Researcher: A glutamate on one of the target's helices sits right against the nanobody's CDR2 loop. The target is a DUF1811 domain-containing protein from Bacillales: MRYSDMNEIELVKETERLRREAKRKVNEGKFHEVNVLEQKYYFAKSYLMNPEDIEPGTVYHVHGEAGIFKVNFVRGVMAWGYVNNQHPEVAFPIGRLYRPDWSDKGDCNE

The starting nanobody is: QVQLQESGGGLVQAGGSLRLSCAASGSTFSGKAMGWYRQAPGKQREFVAISTILVDKQAGSVKGRFTISRDNAKNTVYLQMNSLEPEDTAVYYCNVHTSRGQYWGQGTQVTVSA

Modelled complex:
Amino acid sequence: MRYSDMNEIELVKETERLRREAKRKVNEGKFHEVNVLEQKYYFAKSYLMNPEDIEPGTVYHVHGEAGIFKVNFVRGVMAWGYVNNQHPEVAFPIGRLYRPDWSDKGDCNE
Amino acid sequence: QVQLQESGGGLVQAGGSLRLSCAASGSTFSGKAMGWYRQAPGKQREFVAISTILVDKQAGSVKGRFTISRDNAKNTVYLQMNSLEPEDTAVYYCNVHTSRGQYWGQGTQVTVSA
Repeated sequence: MRYSDMNEIELVKETERLRREAKRKVNEGKFHEVNVLEQKYYFAKSYLMNPEDIEPGTVYHVHGEAGIFKVNFVRGVMAWGYVNNQHPEVAFPIGRLYRPDWSDKGDCNE
Repeated sequence: QVQLQESGGGLVQAGGSLRLSCAASGSTFSGKAMGWYRQAPGKQREFVAISTILVDKQAGSVKGRFTISRDNAKNTVYLQMNSLEPEDTAVYYCNVHTSRGQYWGQGTQVTVSA
């Protein structure tokens, strides 16, 4: 079943399943298998969000990426923009975006 | 292509603390698991800790004393080492797991004196 076909309950269960599976792979030492689970986790999480909450022209951090991401536009659950103002334009699921940390206290959700 | 820069090793008295840092550079390591291993003289390299985007884990032998953390914006992983014991004396290696394999740092010496 595609994530776009899931309701909120199904999506929440899928994100929980993916997090548990990632933890199991880490406990088993299968670290190379974790990245794909994490990608699916954030893709599923994007369908739990309102794309309108992502503001074009705004700078975000991206879970698992260095640098800052400036959003040009959102299409579906994908935000398109530039990392560190450099080409090429790239896309991330909106569920991987979080607000920049403007304080040294580290209050952002990593 | 991936380069790892380790820092923070040194000499410390038992009961003391150190913080190791490992910065990774290169286009292939974004979002990859990064971790710490150690090797004491005459022993096999052993797992210490790993950090992924969703999950962190420390080896049982260091649980409660060592904490791995990651600054994703800087692509840097840290190992906070508290309550150090002489048995923690080793060369500590950073690594990153990619689709092409593992990349290793040069190691940093940690020496814990009684």

Modeller: That is target Glu38, numbering sequentially along each chain rather than by an antibody scheme. It hydrogen-bonds to binder Thr52 and the backbone of Ile53 and Leu54. Every structure and outcome here is a computed prediction, with no lab measurement behind it.

Researcher: What's the binding outcome of the nanobody replacements Ile53→Gly and Leu54→Ile?

Modeller: A predicted reduction. Binder Ile53 rests against target Glu38, Tyr42 and Gly64, whereas glycine only grazes Glu38 and Tyr42 and loses the backbone hydrogen bond. Ile54 adds contact with target Arg19 and Ala22, apparently without compensating. The starting design remains the template, the best so far, on which each trial builds.

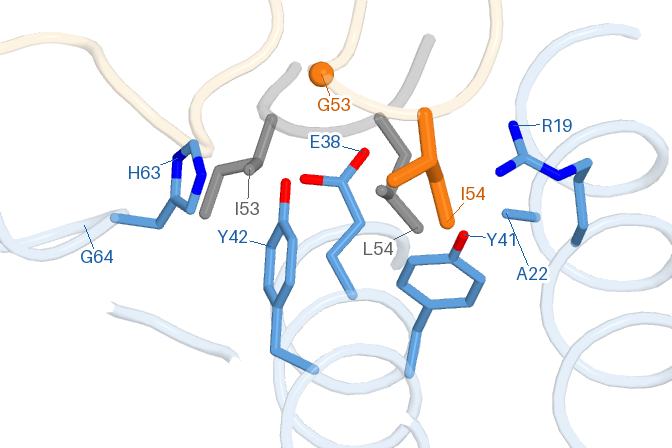
Leu54→Ile and Ile53→Gly, with old side chains gray, new ones orange, and target residues including Arg19, Glu38 and Tyr42 blue. The close-ups each come from a single predicted structure, whose polar contacts are dashed; some don't hold up in repeat predictions, and the text doesn't count them.

Researcher: Would Ile50→Leu with Leu54→Phe help or hurt the interaction?

Modeller: Hurt, by prediction. Binder Ile50 lies against target Phe31, and Leu54 against target Glu38, Tyr41 and Tyr42. The variant cannot be placed reliably, so neither change of shape can be singled out.

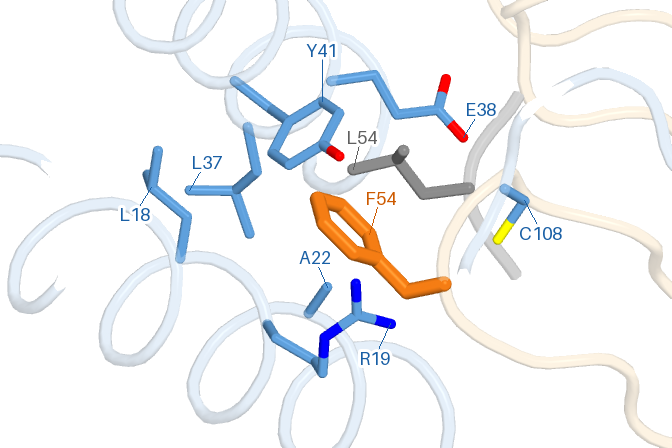
Leu54→Phe beside target Arg19, Glu38 and Tyr41.

Researcher: Does Ser30→Val with Ile50→Val improve binding?

Modeller: No, predicted binding is worse. Binder Val30 still touches target Glu65 but lacks serine's hydroxyl for hydrogen bonding to it, and the smaller Val50 still meets target Phe31. Elsewhere, binder Asn72 loses target Gly64 and Ala66, while His97 gains a backbone hydrogen bond to target Asn35.

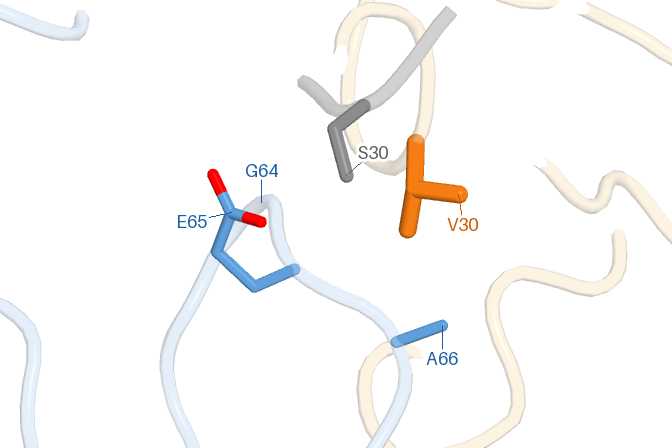
Ser30→Val beside target Gly64, Glu65 and Ala66.

Researcher: Is Ser30→Ile with Leu54→Tyr an upgrade or a downgrade?

Modeller: A large predicted downgrade, with no dependable pose. Isoleucine cannot keep serine's hydrogen bond to target Glu65, and tyrosine may be too bulky for leucine's place by target Tyr41 and Tyr42.

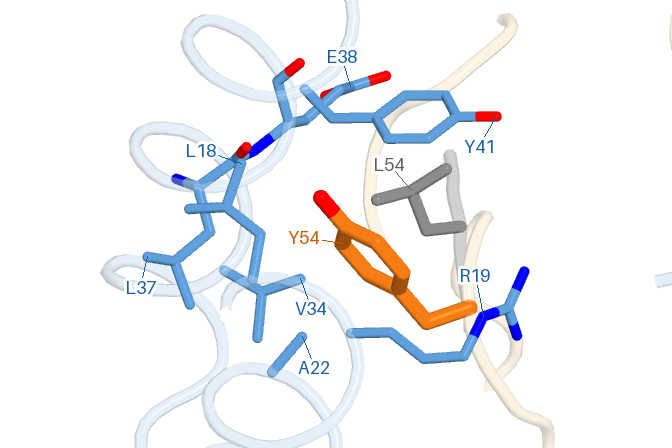
Leu54→Tyr beside target Leu37, Glu38 and Tyr41.

Researcher: What do Ile53→Glu and His97→Leu do to binding?

Modeller: They sharply weaken it in the model, leaving the new contacts uncertain. Binder Ile53 sits against target Glu38, which could repel another glutamate, and His97 touches target Phe31. This trial cannot separate the effects.

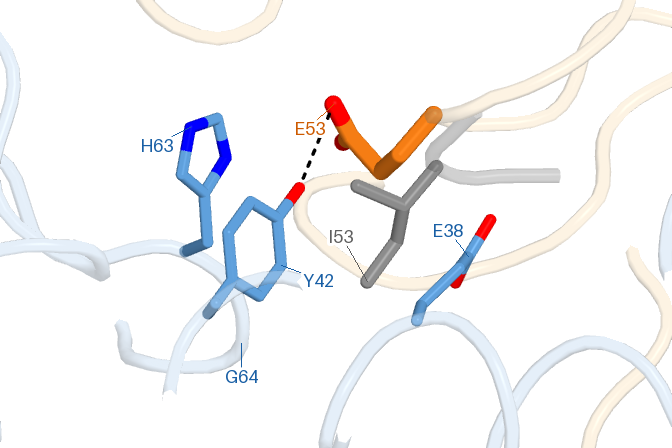
Ile53→Glu beside target Glu38, Tyr42 and His63.

Researcher: With His97→Leu alone, would the binder hold on more firmly?

Modeller: No, it is expected to hold far less firmly. No trustworthy pose emerges, but this template may depend on the histidine ring in CDR3 meeting the ring of target Phe31.

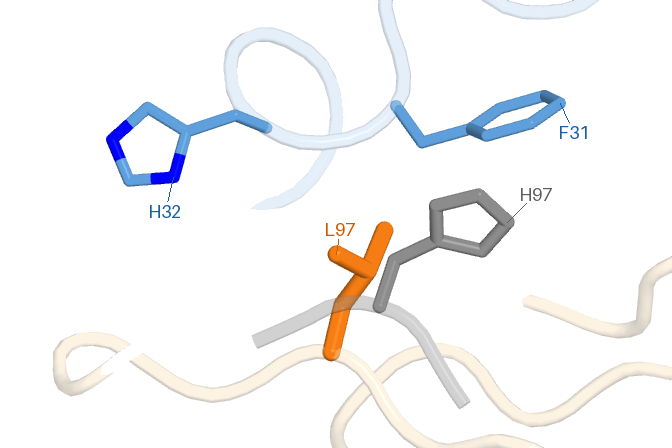
His97→Leu beside target Phe31 and His32.

Researcher: What's the outcome of Ser30→Lys with Leu54→Tyr?

Modeller: A large reduction in predicted binding. Lysine could in principle pair with serine's partner, target Glu65, but there is no reliable placement to show it. Tyr54 has now appeared in two steep drops, which suggests crowding near target Glu38 without proving it.

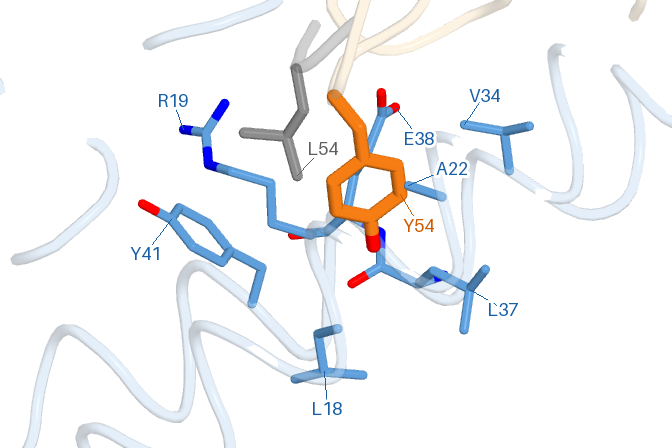
Leu54→Tyr, laid onto the earlier design's pose, beside target Leu37, Glu38 and Tyr41.

Researcher: Would Thr52→Gln help or hurt?

Modeller: Hurt badly, the prediction says. Binder Thr52 both touches target Val34 and hydrogen-bonds to Glu38. Glutamine is polar too, but probably too long to do both jobs, though its position is unresolved.

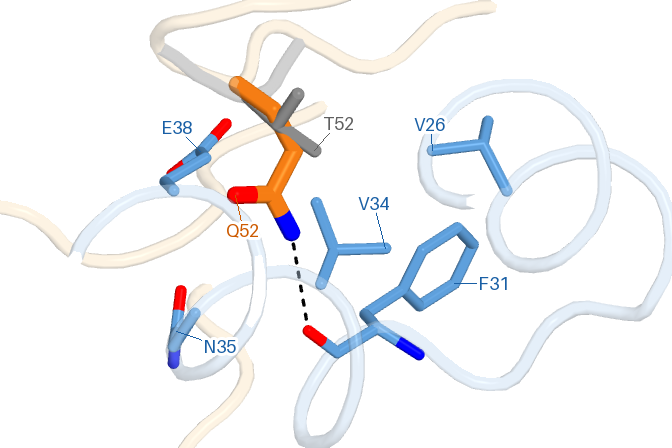
Thr52→Gln beside target Phe31, Val34 and Glu38.

Researcher: Does His97→Arg improve binding?

Modeller: No, it makes modelled binding worse. Arginine keeps the contact with target Phe31, but binder Phe47 loses that ring. Binder Ser30 also loses its hydrogen bond to target Glu65, and Asn72 its contact with target Gly64. The longer, charged side chain may unsettle the wider fit.

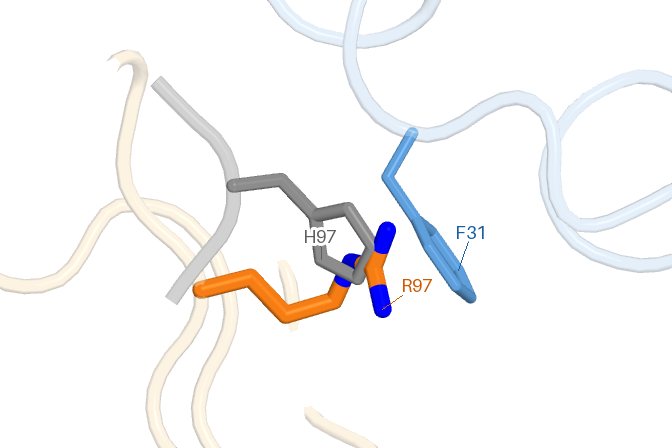
His97→Arg beside target Phe31.

Researcher: Is Ala33→Gln with Val55→Tyr an upgrade or a downgrade?

Modeller: A predicted upgrade, and both enter the template. Binder Tyr55 keeps valine's contacts with target Ala22, Lys23 and Val26, reaches Gly106 and Cys108, and hydrogen-bonds to the backbone of Arg19. Binder Gln33, like alanine, only brushes the target.

As the pose shifts, binder Ser51 and Thr52 gain hydrogen bonds to target Lys105, and Leu54 pairs its backbone with that of target Gly106, while binder Asn72 and His97 loosen their contacts. The long aromatic side chain seems to bridge a target helix and loop, although this trial does not isolate it.

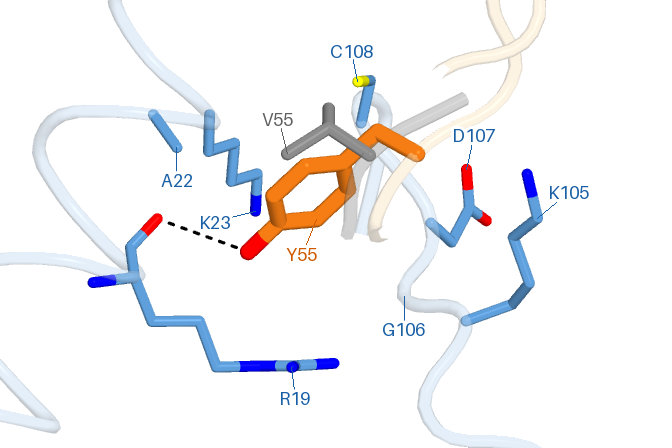
Val55→Tyr beside target Arg19, Lys23, Gly106 and Cys108.

Researcher: What does Ile50→Val do to binding on this template?

Modeller: It weakens predicted binding. Both side chains meet target Phe31, so the contacts don't explain the drop. Valine, a carbon smaller, may cover the ring less fully.

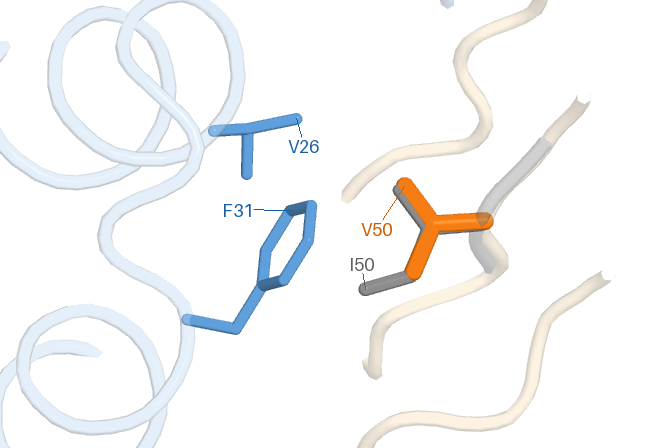
Ile50→Val beside target Val26 and Phe31.

Researcher: Would this template hold on more firmly with His97→Leu?

Modeller: Yes, more firmly by prediction, and the replacement is kept. In the shifted pose, binder His97 hardly reaches target Phe31, whereas leucine settles against target Asn35. Binder Tyr55 also picks up target Asp107. The replacement that was so costly earlier probably helps now because histidine has little contact left to lose.

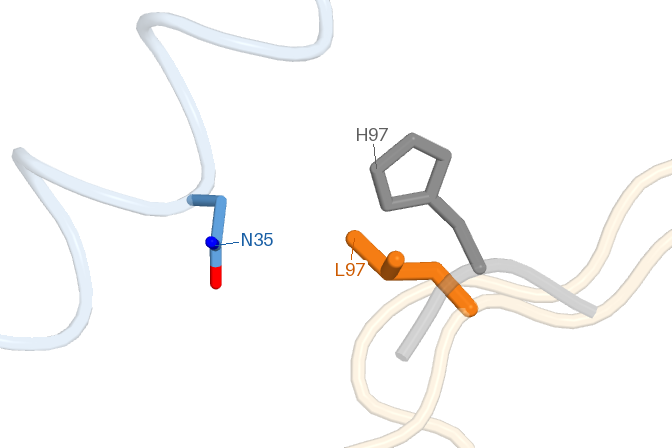
His97→Leu beside target Asn35, with the old binder laid onto the new pose.

Researcher: What's the binding outcome of Ile53→Trp with Leu54→Tyr?

Modeller: A large computed reduction. The pose moves, and both positions lose their backbone hydrogen bonds to target Glu38. Binder Trp53 takes over much of Leu54's site, leaving Tyr54 against only target Arg19. Binder Thr52 and Tyr55 lose their hydrogen bonds to target Glu38 and Arg19, respectively. CDR1 gains contacts, but the two rings together appear too large.

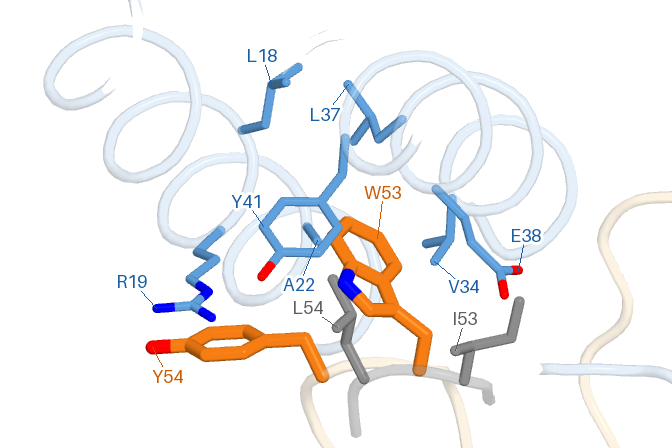
Ile53→Trp and Leu54→Tyr beside target Arg19, Glu38 and Tyr41.

Researcher: Would Tyr55→Ile help or hurt?

Modeller: Hurt, in the model. Isoleucine retains target Ala22, Lys23 and Val26, but loses the Arg19 hydrogen bond and the loop from Gly106 to Cys108. The binder shifts, and its hydrogen bonds to target Lys105 and Gly106 go too. This suggests that tyrosine's reach and hydroxyl matter beyond simple hydrophobic contact.

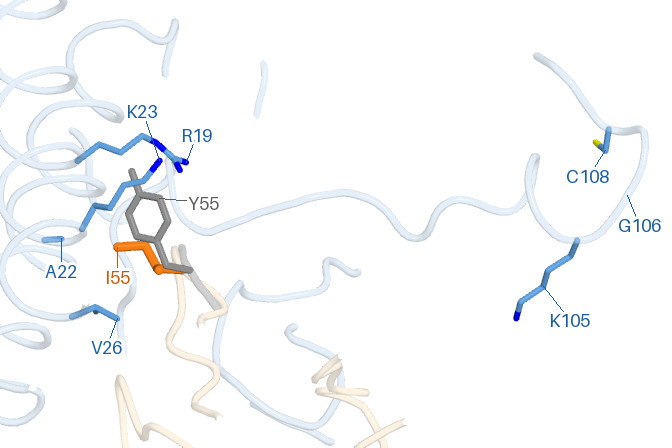
Tyr55→Ile beside target Arg19, Val26, Gly106 and Cys108.

Researcher: Does Ile50→Gly improve binding?

Modeller: No, predicted binding is far worse, with no credible pose. Glycine removes the side chain that covers target Phe31 and may also make CDR2 too flexible.

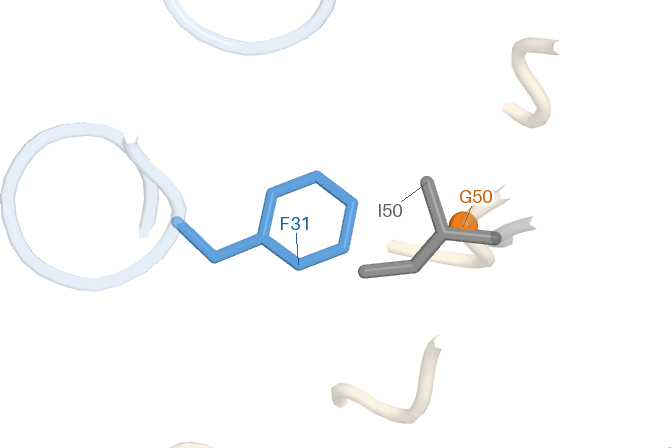
Ile50→Gly beside target Phe31.

Researcher: Is Ser30→Gly with Ile53→Leu an upgrade or a downgrade?

Modeller: A predicted upgrade, and both join the template. Binder position 30 only skims target Gly64 to Ala66, before and after. Leu53 keeps the backbone hydrogen bond to target Glu38 and the packing against Glu38, Tyr42 and His63, but leaves Gly64. These contacts don't account for the gain, and neither replacement can claim it alone.

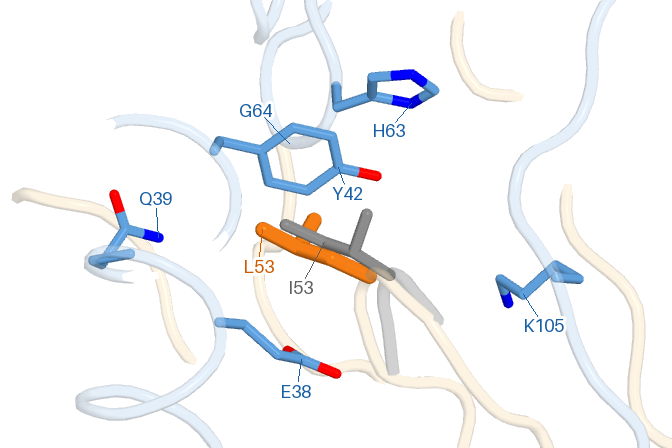
Ile53→Leu beside target Glu38, Tyr42 and His63.

Researcher: Which design is best overall?

Modeller: That last template, with Ser30→Gly, Ala33→Gln, Ile53→Leu, Val55→Tyr and His97→Leu. It is predicted to bind far better than the start, with a confidently modelled interface: QVQLQESGGGLVQAGGSLRLSCAASGSTFGGKQMGWYRQAPGKQREFVAISTLLYDKQAGSVKGRFTISRDNAKNTVYLQMNSLEPEDTAVYYCNVLTSRGQYWGQGTQVTVSA

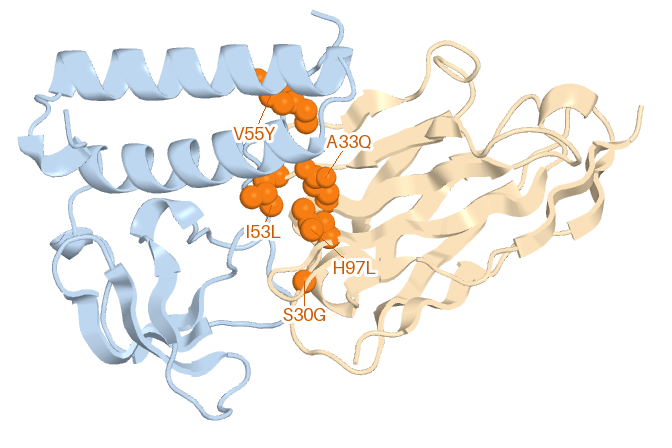
The whole final complex, with the target pale blue, the binder pale orange and side chains that differ from the start as orange spheres.

Researcher: So what does this target want from a binder?

Modeller: The predictions favor an interface carried by CDR2. Binder position 50 suits isoleucine against target Phe31, flanked by binder Phe47 and Gln33. Position 52 suits a short hydrogen-bonding threonine, and 53 and 54 suit leucines that lie against target Tyr42 while their backbone engages Glu38. At 55, tyrosine spans the target's helix and loop, with binder Asp56 forming a salt bridge to target Lys105 nearby. In CDR3, leucine at 97 is favored only once the pose has shifted.

The predictions argue against shrinking binder Ile50, lengthening Thr52 to glutamine or trading Tyr55 for isoleucine. Less certainly, since these come only in paired replacements, they also argue against glycine or glutamate at 53 and aromatic rings at 53 or 54.